The target was a DUF600 family protein from Gammaproteobacteria.

Target sequence: MSDQALYQKIGQLLVDAGPSNAREIVVRAELFSEGDGGKYEFDYIDNGGVLDWFTPDGRAVGDLTELLVQLRDYFLINDLTAGKGAWSGCEISLAVDKMKLGIKFNYDE

Starting antibody Fv, with the heavy (HC) and light (LC) chains each numbered sequentially: VH: EVQLVQSGAEVKKPGSSVKVSCKASGGISVNYNYSWVRQAPGQGLEWMGVIYPLIDKANYAQKFQGRVTITADESTSTAYMELSSLRSEDTAVYYCARDGISPDEGDSWGQGTLVTVSS VL: NFMLTQPHSVSESPGKTVTISCTRSSGSIGSSLIQWYQQRPGSAPTTVIYENSNRGSGVPDRFSGSIDSSSNSASLTISGLKTEDEADYYCQSIDSSLWKYVFGGGTKLTVL

Co-folded model of the target and the binder:
Amino acid sequence: MSDQALYQKIGQLLVDAGPSNAREIVVRAELFSEGDGGKYEFDYIDNGGVLDWFTPDGRAVGDLTELLVQLRDYFLINDLTAGKGAWSGCEISLAVDKMKLGIKFNYDE
Amino acid sequence: EVQLVQSGAEVKKPGSSVKVSCKASGGISVNYNYSWVRQAPGQGLEWMGVIYPLIDKANYAQKFQGRVTITADESTSTAYMELSSLRSEDTAVYYCARDGISPDEGDSWGQGTLVTVSS
Amino acid sequence: NFMLTQPHSVSESPGKTVTISCTRSSGSIGSSLIQWYQQRPGSAPTTVIYENSNRGSGVPDRFSGSIDSSSNSASLTISGLKTEDEADYYCQSIDSSLWKYVFGGGTKLTVL
């Protein structure tokens, strides 16, 4: 699966799992080394510009973990880590009103 | 700093088509949205359409629906706008614009492409 | 569908403050984010304000953007006006229900 297809699936998943009034969704993820789970924080900014948090259901979190593991594998297979090895986590920003997704990767530890 | 470089000026006959390219410098862009905006001589900015790569969707201003196609090639960081069935009133400078990602970045604009439609 | 309405022109003397309005015709101004572009004669537009109030790269702090829910409008304010600020200014938003962009008609700023 291409990285573009993974980004599209991540974006759609977050739109579906997030509050219907979210203008922006922010996810902070730390993946377990085994790739079987992770630690997540889910925040959003509503249509009025108010920051809050949300909890998606466990299926959505599981699906997100599978997509992020696939994205991490994609980076390793295609030598996209600039010699840093696999990233351990990320921060995802989805601007729902612009349908724009950005990801910052963490390589700590 | 991101630069958007557009293809060169074109002179076209009525009834033909034009395809303008817009290449972003500075590496791989993830799911940036590209808008195309034109400006006829002495006129304001006229939005033509946008591509949303994240959802694989282009939306067009009603005036251009059926005549414009906007695409993006993420592997080359290039957006395209094709306008068909050209008329003299399509003579304008055509701009691409790309959304910024970071809090210190606004939208970036290309230098513009003059398209002249004359017989 | 909504429209964004700007005054056709504004003028003011160097050193003074000017405000350019951008009024939304239907729905709340706060339901999507506002961008402001500057276009000097013969040049491509550049971003001065994005996402209501953030300044673009290299834009001096005398440029500011704001939202007013009571008038259903956005404003671009330029203090300490300089002759190089003479340009056309456009506001822009997104109709999030249709995912289409909406541009204001533009305002010609003259610095006397």

All structures and effects on binding described here came from computation rather than experiment.

Round 1 changed D to W at HC position 99 and S to K at LC position 32, and predicted affinity fell. Neither the starting design nor this variant could be placed reliably on the target, so no contacts were available to explain the result. The starting sequence remained the working design.

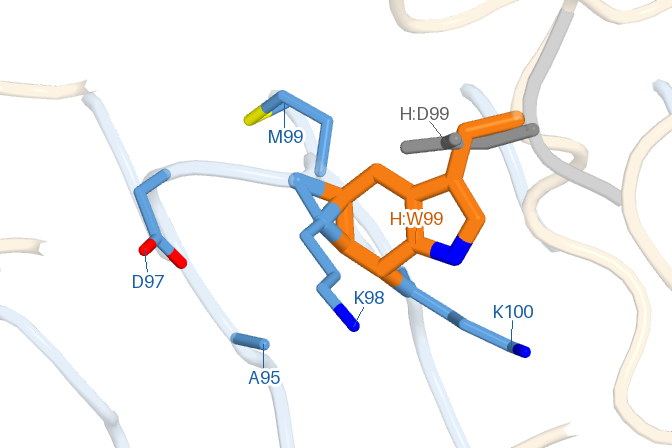
D to W at HC position 99 near target residues D97, K98, M99 and K100, with the old binder overlaid on the new pose (in all close-ups, old side chain gray, new side chain orange, target residues blue). In every panel, a dashed line is a polar contact in that particular model; the text follows the consensus of the predictions, so the two can differ.

In round 2, N to I at HC position 31 and D to G at HC position 56 together lowered predicted affinity. The pair replaced an amide with a branched hydrophobic side chain and removed a negative charge. The binding mode stayed uncertain, the two effects could not be separated, and neither change was kept.

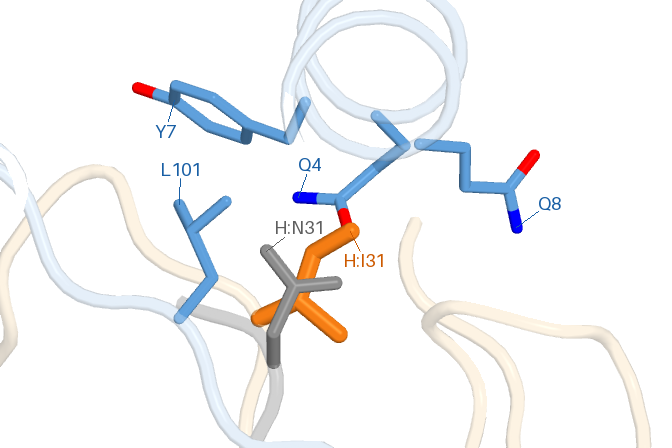
N to I at HC position 31, with target residues Q4, Y7, Q8 and L101.

Round 3 made a single change, L to F at HC position 54, and predicted affinity dropped. The aromatic ring was thus less favorable than leucine at this CDR-H2 site in the starting background, although without a dependable pose the structural cause was unclear.

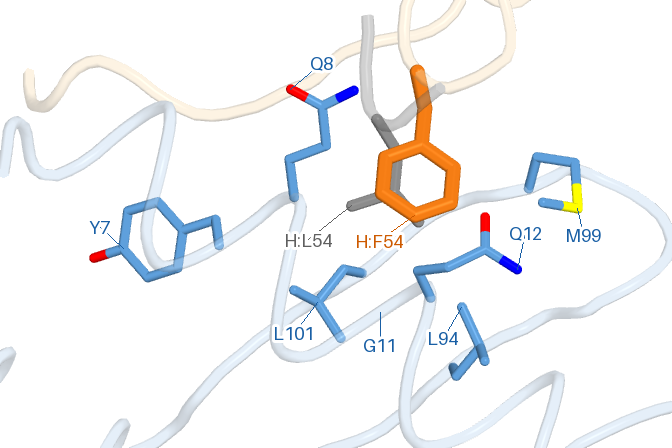
L to F at HC position 54, among target residues including Y7, G11, L94, M99 and L101.

Round 4 combined Y to R at HC position 52 with D to R at HC position 99, giving a lower predicted affinity than the working design. The changes made CDR-H2 and CDR-H3 more positive but produced no well-defined complex to interpret. Both were discarded.

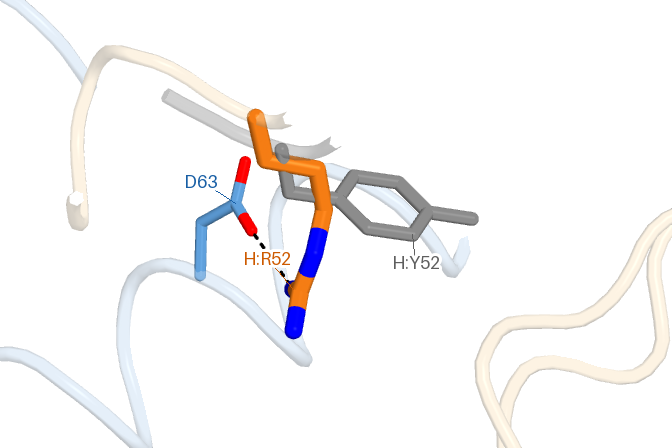
Y to R at HC position 52 near target D63, with the old binder overlaid on the new pose.

With D to G at HC position 99 and G to R at LC position 30, round 5 saw predicted affinity decline. CDR-H3 lost an acidic side chain and CDR-L1 gained a basic one, but the antibody's placement remained too uncertain to link either to a contact.

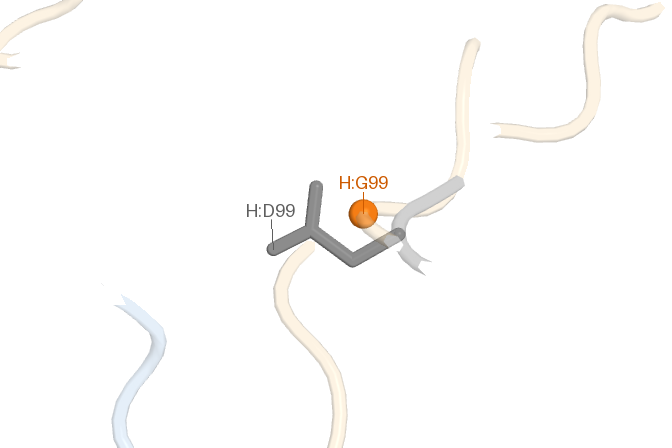
D to G at HC position 99, with the old binder overlaid on the new pose and no target residue near enough to draw.

Round 6 paired P to L at HC position 53 with D to K at HC position 99. Predicted affinity fell, again with no reliable pose to show why, and the starting sequence was retained. Tryptophan, arginine, glycine and lysine had each replaced HC D99 in a less favorable variant. This suggested a preference for the aspartate, although every replacement had come with a second change.

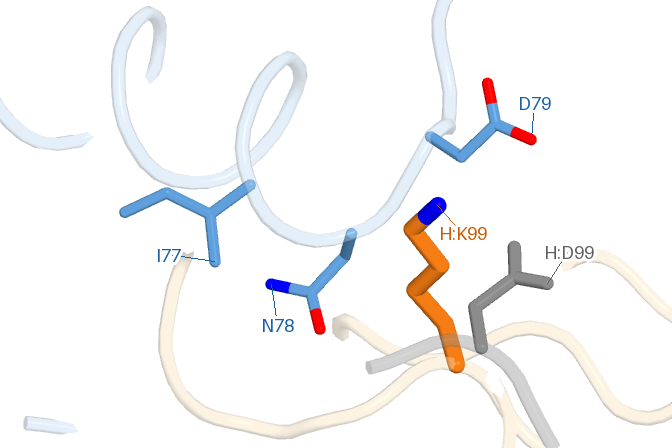
D to K at HC position 99 near target I77, N78 and D79, with the old binder overlaid on the new pose.

Round 7 changed N to L at HC position 31, and predicted affinity rose sharply. The antibody now took up a defined pose, in which HC L31 of CDR-H1 lay against target Y7, on a helix, and target L101, on a strand. A nonpolar side chain probably suited this aromatic and aliphatic surface better than an amide, which is costly to bury without hydrogen-bond partners. Isoleucine had brought no such gain in round 2, perhaps because of its different branching or the accompanying change at HC position 56. The HC L31 variant became the working design.

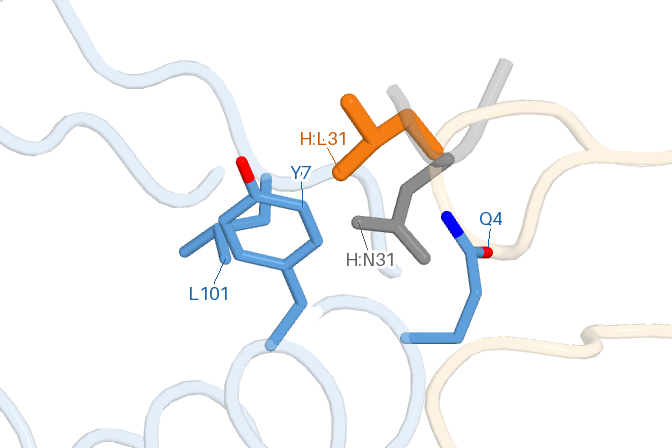
N to L at HC position 31, with target residues Q4, Y7 and L101.

In round 8, G to A at HC position 106 and W to R at LC position 99 raised predicted affinity. In CDR-L3, LC W99 had rested against target M99. The arginine kept that contact, reached target D97 and formed a hydrogen bond to the backbone of target V96. Elsewhere, the backbone of LC S31 gained a hydrogen bond to target R23. A long, positive side chain plausibly fitted well beside the acidic target D97. HC position 106 made no persistent target contact as either glycine or alanine, but an indirect effect on CDR-H3 could not be excluded. Both changes were carried forward.

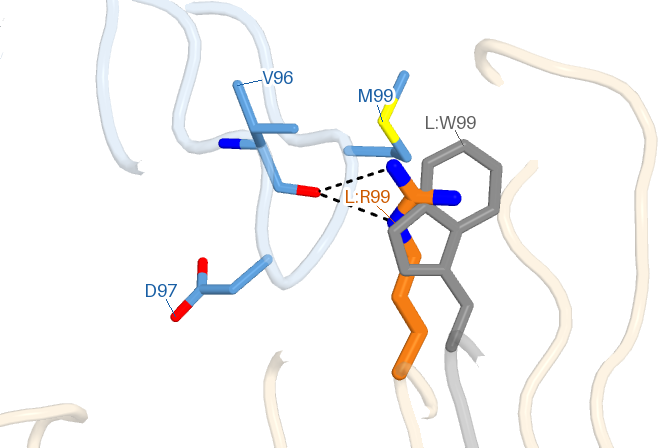
W to R at LC position 99, with target residues V96, D97 and M99.

Round 9 introduced I to F at HC position 55 and R to K at LC position 99, and the result was a large rise in predicted affinity. HC I55 had touched only target M99, whereas HC F55 also covered G11, Q12 and V15 on the target helix and L94 on a target strand. Because glycine has no side chain, target G11 probably left room for the ring to settle among these neighbors. Nearby, HC D56 gained a hydrogen bond to target Q8, HC K57 met target M99, and HC L54 exchanged its contact with target M99 for one with target K100.

LC K99 stayed against target D97 and M99 but lacked the arginine's hydrogen bond to target V96, and the backbone hydrogen bonds from LC G30 and S31 to target R23 disappeared. The broader CDR-H2 packing may have outweighed these losses, although neither change was tested alone. Both entered the working design.

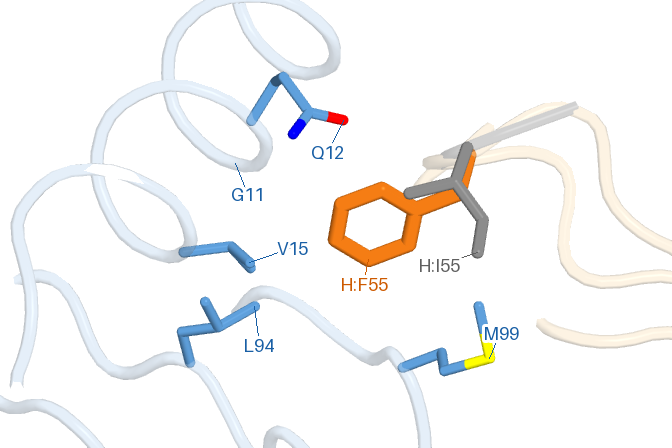
I to F at HC position 55, with target residues G11, Q12, V15, L94 and M99.

Round 10 changed V to H at HC position 30 and Y to I at HC position 52, and predicted affinity fell steeply. HC V30 had contacted target Q4, Y7 and Q8, with a hydrogen bond from its backbone to target Q4. Histidine lost that bond and the contact with target Q8. HC Y52 had spanned target K98 and M99, but the smaller isoleucine reached only the methionine.

The surrounding contacts also shifted. The backbone hydrogen bond of HC P53 moved from target Q8 to Q4, HC L54 engaged target Q8 and left target K100, and HC F55 lost target V15. The new contacts apparently did not compensate for the disturbed fit, and the pair was not kept.

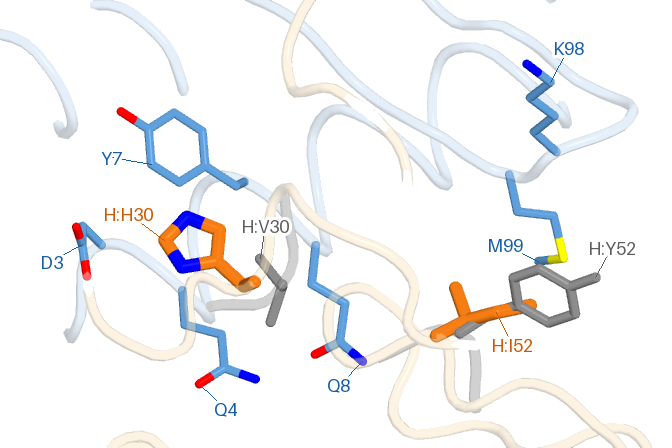
V to H at HC position 30 and Y to I at HC position 52, with target residues including Q4, Y7, Q8, K98 and M99.

In round 11, L to N at HC position 31 and I to Y at LC position 94 greatly reduced predicted affinity. HC L31 had packed against target Y7 and L101, and LC I94 against target K98, but the variant had no dependable binding mode. This agreed with round 7, which had isolated the advantage of leucine over asparagine, though the bulkier tyrosine in CDR-L3 may also have contributed. The working design was unchanged.

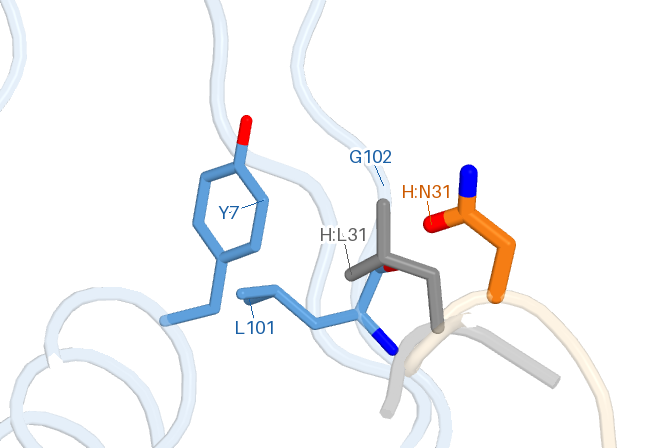
L to N at HC position 31, with target residues Y7, L101 and G102.

Round 12 tested V to I at HC position 30 with Y to F at HC position 34. Predicted affinity dropped markedly, and the antibody could no longer be positioned with confidence. Both CDR-H1 changes were chemically conservative, one adding a methylene group and the other removing a hydroxyl. Isoleucine may have crowded the site where HC V30 met target Q4, Y7 and Q8. HC Y34 had made no lasting target contact, so any role for its hydroxyl was probably within the antibody. The contacts did not distinguish these possibilities, and both changes were dropped.

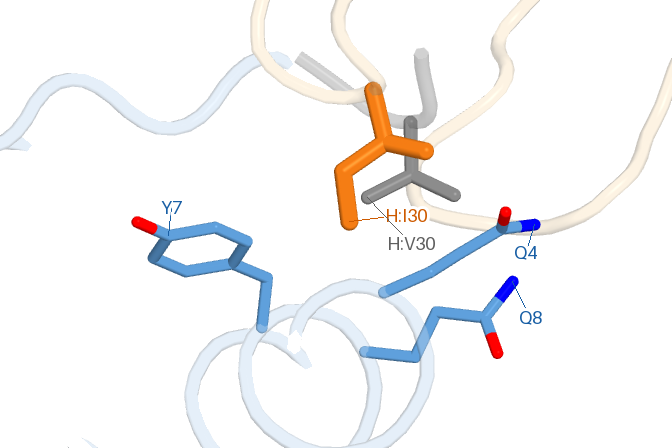
V to I at HC position 30, with target residues Q4, Y7 and Q8.

Round 13 brought D to Q at HC position 56 and G to Q at HC position 100, with a large fall in predicted affinity. HC D56 had formed a hydrogen bond to target Q8, and the backbone of HC G100 another to target K100. Each glutamine only grazed the former partner. The shorter, charged aspartate may have been the better acceptor for the target's amide, while glycine may have allowed CDR-H3 to bring its backbone close. A new contact between HC I101 and target K100 did not offset the losses, and the variant was set aside.

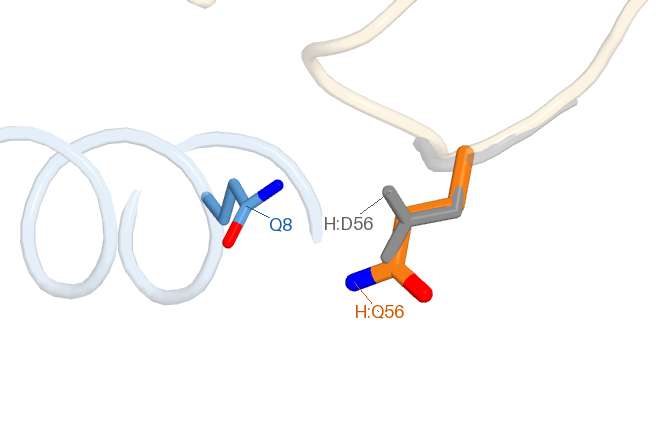
D to Q at HC position 56, with target residue Q8.

When round 14 changed L to G at HC position 54 and S to G at LC position 96, predicted affinity fell substantially. HC L54 had lain against target Y7, K100 and L101, whereas LC S96 had only brushed target D97. The variant lacked a well-defined pose. Loss of the leucine's hydrophobic packing was a plausible cause, but glycine could also have loosened either loop. Neither change was retained.

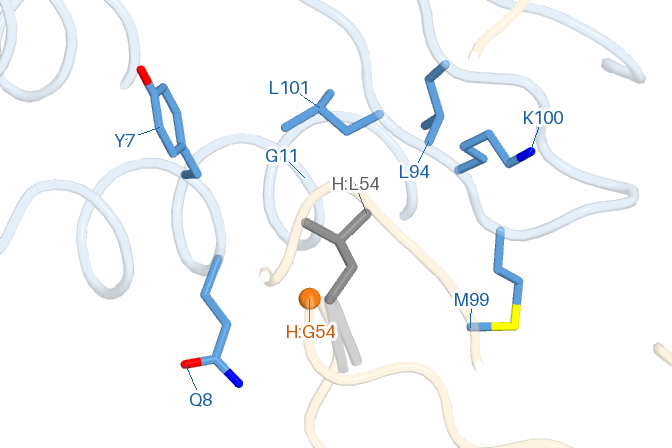
L to G at HC position 54, among target residues including Y7, M99, K100 and L101.

Round 15 combined F to M at HC position 55 with G to Q at HC position 100, and predicted affinity fell far below that of the working design. Methionine kept the contacts with target G11 and M99 but lost those with target Q12, V15 and L94, suggesting that a flexible chain covered this surface less well than a flat ring. The hydrogen bond from HC D56 to target Q8 was also lost. As in round 13, HC Q100 made only marginal contact with target K100 in place of the backbone hydrogen bond, so the fall could not be assigned to methionine alone.

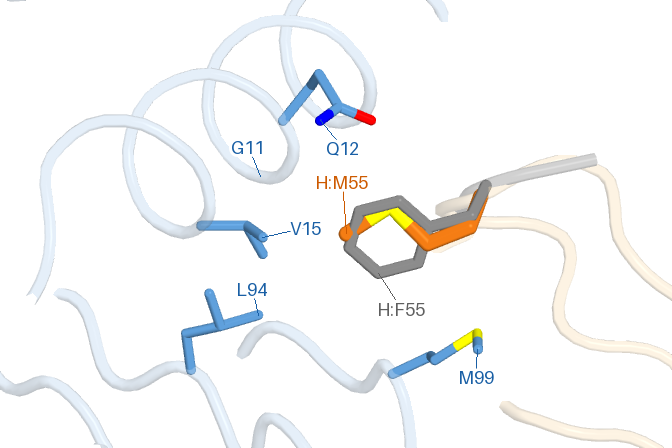
F to M at HC position 55, with target residues G11, Q12, V15, L94 and M99.

The best design overall was the working design from round 9, which had a confidently modelled interface and a far higher predicted affinity than the start. It carried N to L at HC position 31, I to F at HC position 55, G to A at HC position 106 and, by way of arginine, W to K at LC position 99.

Final design: VH: EVQLVQSGAEVKKPGSSVKVSCKASGGISVLYNYSWVRQAPGQGLEWMGVIYPLFDKANYAQKFQGRVTITADESTSTAYMELSSLRSEDTAVYYCARDGISPDEADSWGQGTLVTVSS VL: NFMLTQPHSVSESPGKTVTISCTRSSGSIGSSLIQWYQQRPGSAPTTVIYENSNRGSGVPDRFSGSIDSSSNSASLTISGLKTEDEADYYCQSIDSSLKKYVFGGGTKLTVL

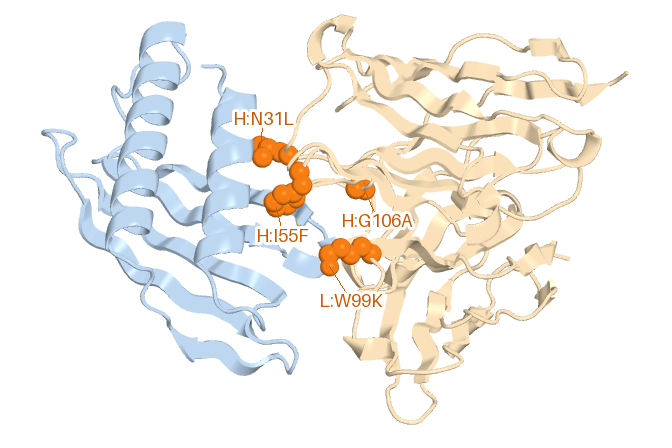
The whole final complex, with the target in pale blue, the binder in pale orange and the side chains that differ from the start as orange spheres.

Taken together, the predictions favored a binder that laid well-fitted hydrophobic side chains across the target's helix and strands. Leucine at HC position 31, against target Y7 and L101, had the most direct support. The favored core also included leucine at HC position 54 on the same patch, an aromatic ring at HC position 55 over target G11, V15, L94 and M99, a compact valine at HC position 30, and tyrosine at HC position 52 beside target K98 and M99.

Around this core, the models favored polar and charged partners. Target Q8 formed hydrogen bonds with HC D56 and the HC P53 backbone, while target K100 made a salt bridge with HC D99 and a hydrogen bond with the HC G100 backbone. Target K98 was held by a salt bridge with LC E51, packing from LC I94 and a hydrogen bond from HC N33 to its backbone. A long, basic residue at LC position 99 sat beside target D97. With the caveat that most changes were tested in pairs, the predictions argued against asparagine at HC position 31, larger residues at HC positions 30 and 100, replacing HC L54 or Y34, losing the rings at HC positions 52 and 55, and removing the acids at HC positions 56 and 99.